The binder covers a surface of the CheY-like chemotaxis protein from Tahibacter where largely hydrophobic helical residues lie beside loops bearing several charged groups. It is a minibinder of 63 residues that meets this surface with its first helix and a loop.

Target sequence: MAGSIPWQGGRTVVVDDNTAAASMLADFLRLIGHDSEVLPISDVTTLARDILARAPDIAFLDLGLAHIDGRDLAATLRAMGCTSHLVAITGYGRPEDMESTRQAGFDQHWTKPLDVDRVERFMASPPRR

Starting binder sequence: MKMTKKEKIEEIVKNLLQIIWIIEDAEAVIEDGKEYPDFTLKEAKKSIKKRLKTIIKLIKEIL

Folding the sequences together gives this model.
């Protein structure tokens, strides 16, 4: 089944309590041809339900959310059957931080500052879960 | 090969967005007390300057 999934525009969600940073990532994703929605921060359960309702191909989740832990969010999503590609966005992490994000269910761990060229290259290929 | 005018404009926009991203991260570190261990103002300034030079070069090629 070689290259059978058409990637002509992905559905993405962005969760970050830094509203400006979230909006800019979403704007960039739209510039390069993808749908993107910034979701409001709520409790873990409500936010997980909001993400699942959108059925995104990719969810970009900041780990340093002010009143919830992004790792708890990812674990909740996976427990609820989420198959989206989950990208953790964080300040620079130590090895134990990278392991904890993998264990929580993230597929990738990206450190700030984000690199637009890396984001663009990542979005050029279908994500694999 | 040579970039088209459209590709140059897209590259200009990408560099502008990256500069804004760097500024937002600097604000998070300086004003909000966030810890980004590999973030430094020196590297941020270096990246911004490099990207501004690239933007100017691309604008000159379009004009």
């Amino acid at each position: 089944m070689a290259g059978s999934i058409p990637w002509q525009g992905g559905r993405t969600v962005v969760v970050d309590d830094n509203t400006a940073a979230a909006s800019m990532l979403a704007d960039f994703l739209r510039l390069i041809g993808h749908d993107s929605e910034v979701l409001p921060i709520s409790d873990v359960t409500t936010l997980a339900r909001d993400i699942l309702a959108r059925a995104p191909d990719i969810a970009f989740l900041d780990l340093g959310l002010a009143h919830i832990d992004g790792r708890d969010l990812a674990a909740t999503l996976r427990a609820m059957g989420c198959t989206s590609h989950l990208v953790a966005i964080t300040g620079y992490g130590r090895p134990e931080d990278m392991e904890s994000t993998r264990q929580a269910g993230f597929d990738q761990h990206w450190t700030k500052p984000l690199d637009v060229d890396r984001v663009e290259r990542f979005m050029a290929s279908p994500p694999r879960r | 090969m040579k970039m088209t005018k459209k590709e140059k404009i897209e590259e200009i926009v990408k560099n502008l967005l990256q500069i804004i991203w760097i500024i937002e991260d600097a604000e998070a570190v300086i004003e909000d007390g966030k810890e980004y261990p590999d973030f430094t103002l020196k590297e941020a300034k270096k990246s911004i300057k490099k990207r501004l030079k690239t933007i100017i070069k691309l604008i000159k090629e379009i004009l």

All structures and outcomes described here are computed predictions, untested by experiment. Each round mutates the incumbent, the best design so far, and mutations carry forward only if the variant replaces it.

In the first round, predicted affinity for the I20N/E35K variant goes down. Binder I20 lies against target M24, whereas E35, in the binder's loop, only grazes target G91. The variant cannot be placed reliably. Losing a hydrophobic partner for the methionine is a plausible cause, although the two mutations are not separated.

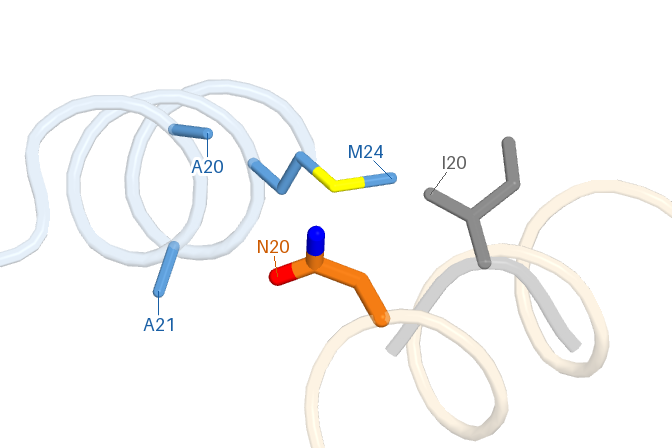
I20N beside target A20, A21 and M24, with the old side chain gray, the new one orange and target residues blue. Here and below, any dashes link polar atoms that lie close in one sampled model; the description keeps to bonds found in a majority of the models.

Following E24Q in round two, modelled binding is reduced. Binder E24, on the first helix, only brushes target N18, A20 and M24, and the variant has no dependable pose. These contacts do not explain the loss, but the similar size of glutamine suggests that the charge matters.

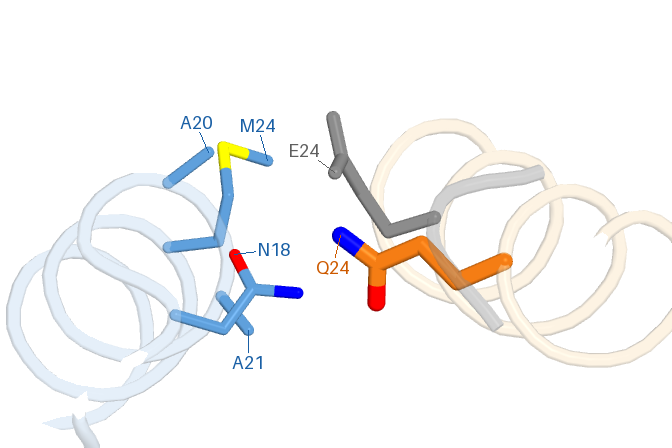
E24Q near target N18, A20, A21 and M24.

Between the incumbent and the Q18S/E35K variant of round three, the better predicted binder is the incumbent, by far. Binder Q18 hydrogen-bonds to the backbone of target L114 and V116. Serine may be too short to do so, though the variant's position is uncertain and E35K may contribute.

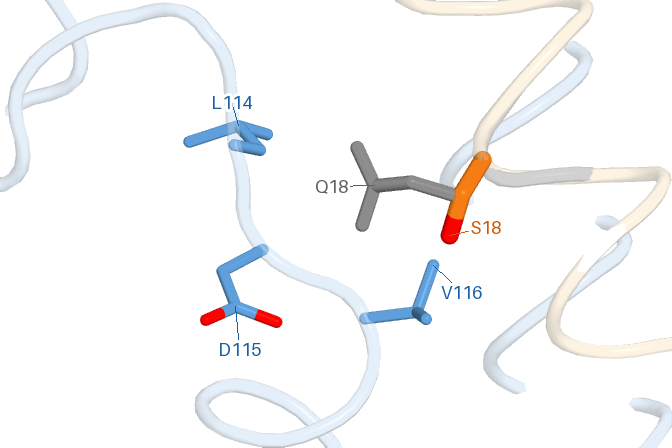
Q18S, laid onto the earlier pose, with target L114, D115 and V116.

With D25I and Y36F introduced in round four, computed affinity falls. Binder D25 rests on target P113, and the binder's loop residue Y36 hydrogen-bonds to target K112. Phenylalanine lacks the hydroxyl for such a bond, but the variant yields no trustworthy complex, and neither mutation can be singled out.

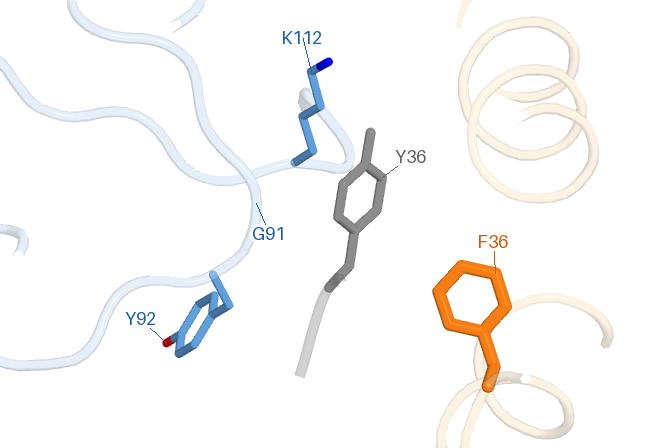
Y36F, laid onto the earlier pose, with target G91, Y92 and K112.

Given Q18V alone, the variant of round five is expected to fall short of the incumbent. No clear binding mode emerges. A valine side chain cannot hydrogen-bond to the backbone of target L114 and V116, which suggests that hydrophobic packing is no substitute for the glutamine amide.

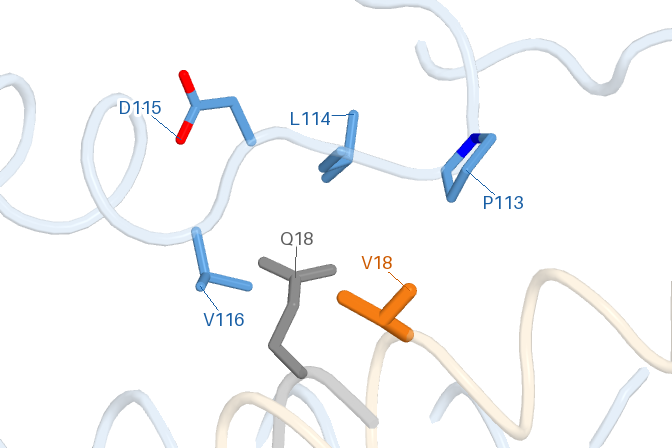
Q18V beside target P113, L114, D115 and V116.

In round six, predicted affinity for the W21V/Y36Q variant drops sharply. Binder W21 extends from the helix to target L25, L114 and V116, a hydrophobic patch that valine probably cannot cover. The variant, which has no reliable pose, also gives up the tyrosine that meets target G91 and K112.

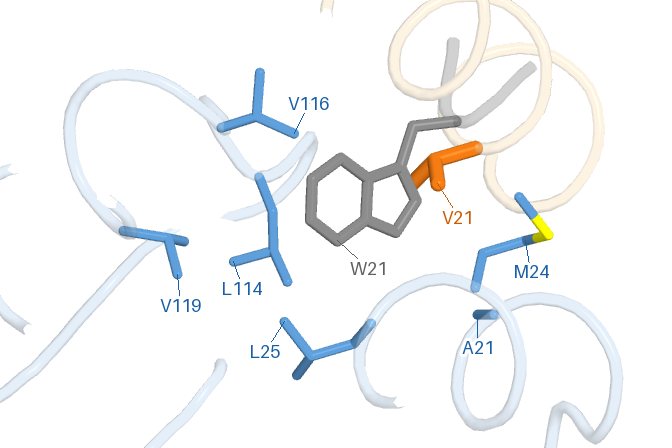
W21V among target residues including L25, L114 and V116.

Following I20P and W21R in round seven, modelled binding is greatly reduced. The original residues supply nonpolar contacts to target M24, L25, L114 and V116. Proline tends to disrupt a helix and arginine brings charge to this patch, so either could explain why no convincing complex forms.

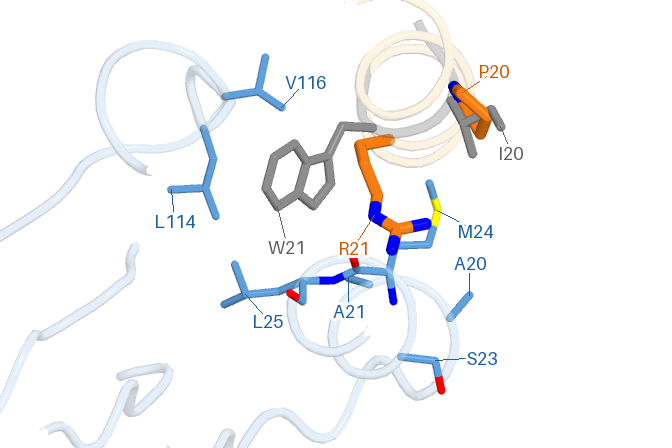
I20P and W21R, laid onto the earlier pose, near target M24, L25, L114 and V116.

Between the incumbent and the E10K/D25I variant of round eight, the variant is by far the better predicted binder. Binder E10 has no stable contact, whereas K10 lies against target F28 and forms a salt bridge with E120. Further along the helix, I25 meets target G91 and K112 in place of P113, and binder W21 exchanges target L25 for K112. Charge complementarity and nonpolar packing may both help, and both mutations carry forward.

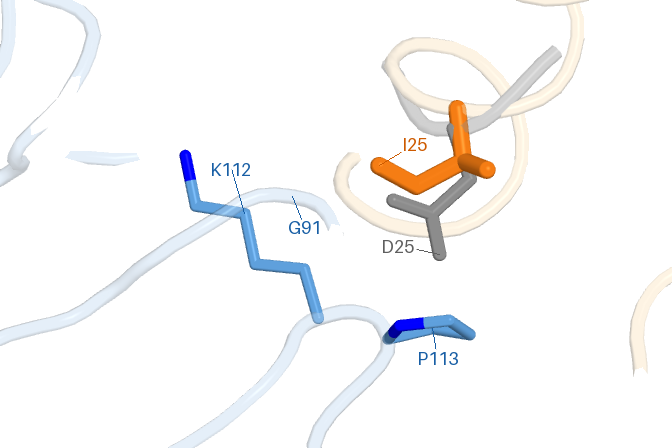
D25I with target G91, K112 and P113, the old binder laid onto the new pose.

With E24R and Y36Q introduced in round nine, computed affinity falls steeply. In the new incumbent, binder E24 hydrogen-bonds to target N18 and pairs with K112, despite lying near the acidic D16 and D62. Arginine might repel that lysine, while Y36Q removes a ring that rests on target G91 and Y92. The variant's own contacts are uncertain.

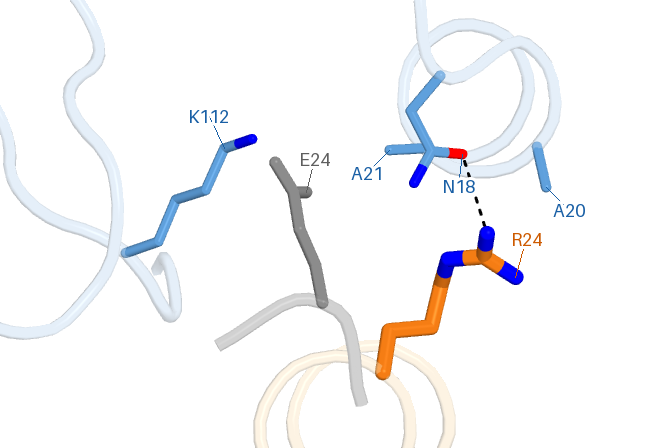
E24R near target N18, A20, A21 and K112.

Given K14L and I22Q, the variant of round ten is expected to fall far short of the incumbent. Leucine keeps the packing of binder K14 against target F28 and V116 but loses its salt bridges to D117 and E120. Binder position 22 touches target P113 either way, making the lost charge the likelier, though unisolated, cause.

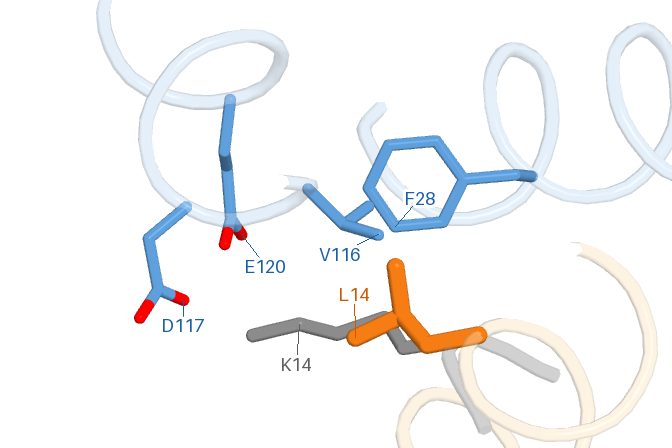
K14L beside target F28, V116, D117 and E120.

In round eleven, predicted affinity for the L16T/E24T variant goes down markedly. Binder T16 loses the leucine's contact with target M24, and T24 only skims target N18 and M24, without the hydrogen bond or salt bridge. The binder shifts, and its K10 and V13 leave target F28, so the damage appears to spread along the helix.

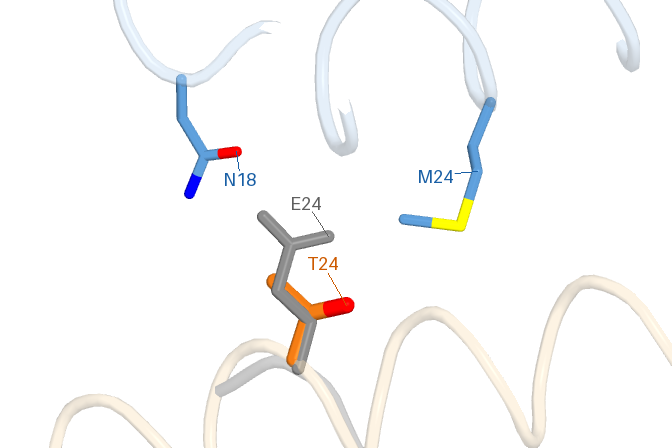
E24T with target N18 and M24, the old binder laid onto the new pose.

Following E24W and Y36F in round twelve, modelled binding is much reduced. Binder W24 lies on target A20, A21 and M24 but gives up the polar bonds to N18 and K112, while binder F36 keeps target G91 and loses Y92. The added hydrophobic contact apparently cannot offset these losses.

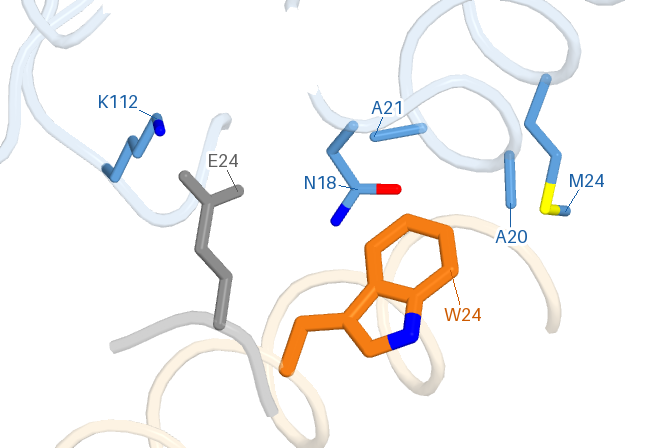
E24W among target N18, A20, A21, M24 and K112.

Between the incumbent and the I20L variant of round thirteen, the better predicted binder is the variant. Leucine retains target A20 and A21 but leaves M24, and binder L17 gains contact with target A21. Leucine may fit the small alanines better, and it generally favors helices more than isoleucine does. I20L carries forward.

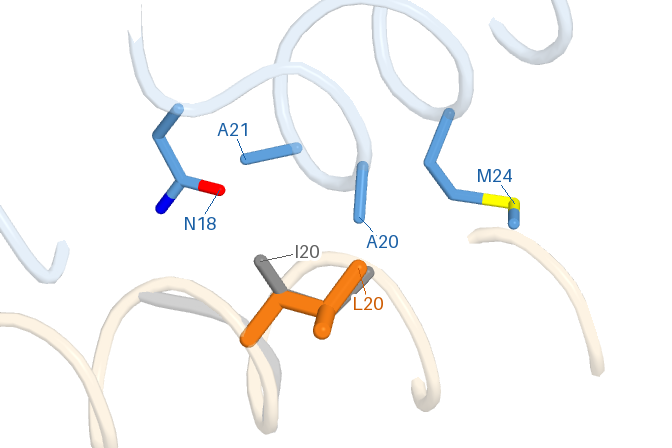
I20L beside target N18, A20, A21 and M24.

With K14R and I25V introduced in round fourteen, computed affinity rises. Binder R14 preserves the salt bridges to target D117 and E120, V25 stays against target K112 and P113, and binder L20 now reaches target M24. The mutated positions keep their partners, so the contacts explain little, although arginine may span two carboxylates more readily. Both mutations join the incumbent.

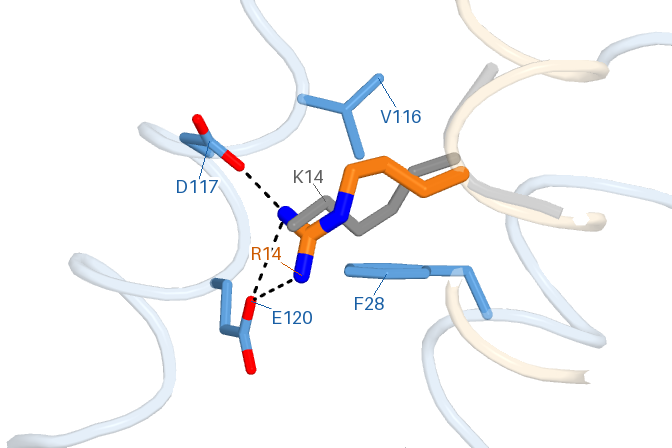
K14R beside target F28, V116, D117 and E120.

Given V25E, the variant of round fifteen is expected to bind far less well than the incumbent. Glutamate keeps target P113, adds G91 and hydrogen-bonds to the backbone of Y92, but no longer touches K112. The cost of partly burying a carboxylate probably outweighs the new bond.

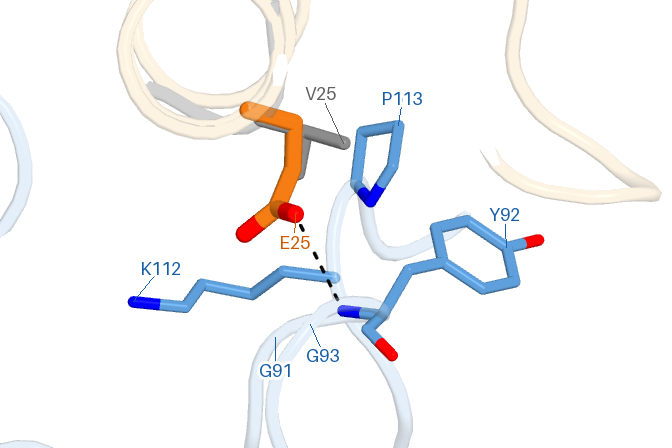
V25E near target G91, Y92, G93, K112 and P113.

In round sixteen, predicted affinity for the L20F/V29A variant goes down. Binder position 20 still meets target A20, A21 and M24, and position 29 has no persistent contact in either design. The contacts leave the result unexplained, though the ring may fit poorly or alanine may weaken the binder's own packing.

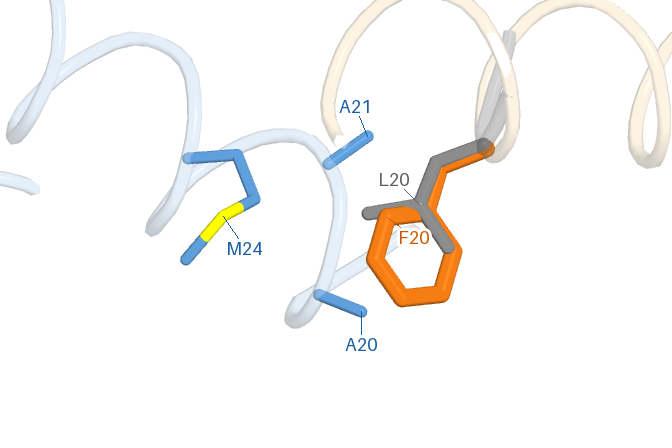
L20F against target A20, A21 and M24.

Following K10L and E24S in round seventeen, modelled binding is strongly reduced. Binder L10 touches target L31 instead of F28, I32 and E120, and binder S24 scarcely reaches target N18. The salt bridges to target E120 and K112 both disappear, which plausibly loosens the helix at two distant points.

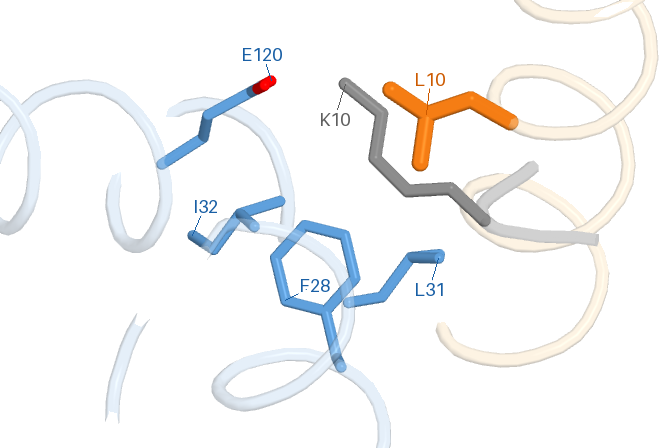
K10L among target F28, L31, I32 and E120.

Between the incumbent and the K10Y variant of round eighteen, the better predicted binder is the incumbent. Tyrosine keeps target I32 and hydrogen-bonds to E120, but loses the salt bridge and the contact with F28. A neutral hydrogen bond seems an incomplete replacement for the charge pair.

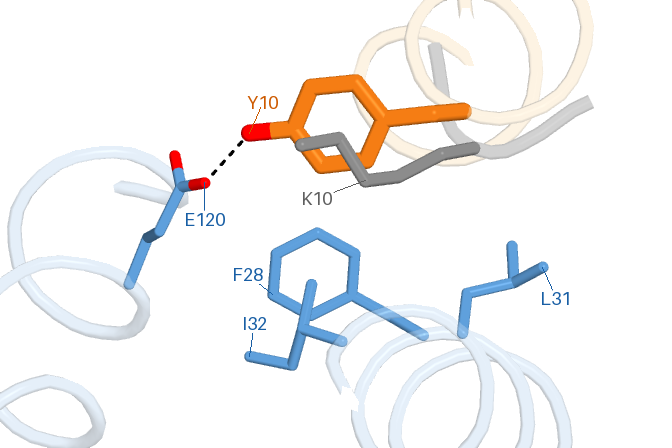
K10Y among target F28, L31, I32 and E120.

The best design overall is that of round fourteen, which differs from the start by E10K, K14R, I20L and D25V and is predicted to bind far better, with a confidently modelled interface.

Final binder sequence: MKMTKKEKIKEIVRNLLQILWIIEVAEAVIEDGKEYPDFTLKEAKKSIKKRLKTIIKLIKEIL

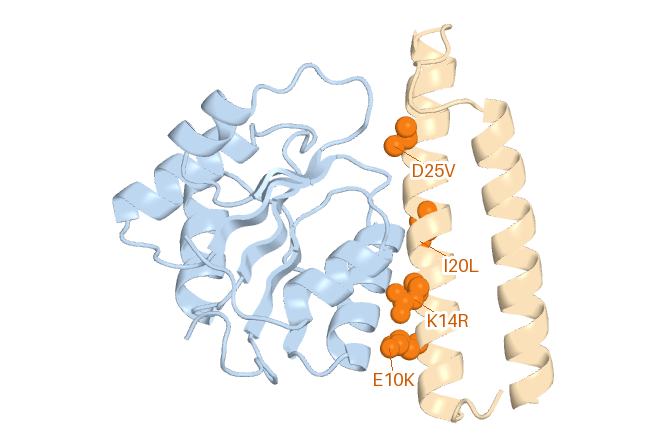
The final complex, with the target pale blue, the binder pale orange and side chains that differ from the start as orange spheres.

The predictions favor a helix with a hydrophobic middle and charged anchors on either side. Binder V13, L16, L17, L20 and W21 cover the surface around target A21, M24, F28 and V116, with leucine preferred to isoleucine at position 20. Positive side chains at binder positions 10 and 14 complement target E120 and D117, glutamine at 18 reaches the target backbone, and glutamate at 24 engages target N18 and K112. A compact nonpolar residue suits position 25, against target K112 and P113, while the binder's Y36 rests on target Y92.

The predictions disfavor neutralizing position 10 or 24, removing the amide at 18, or placing glutamate at 25. They also argue for keeping binder W21, Y36 and the charge at 14, although these are only ever removed alongside another mutation.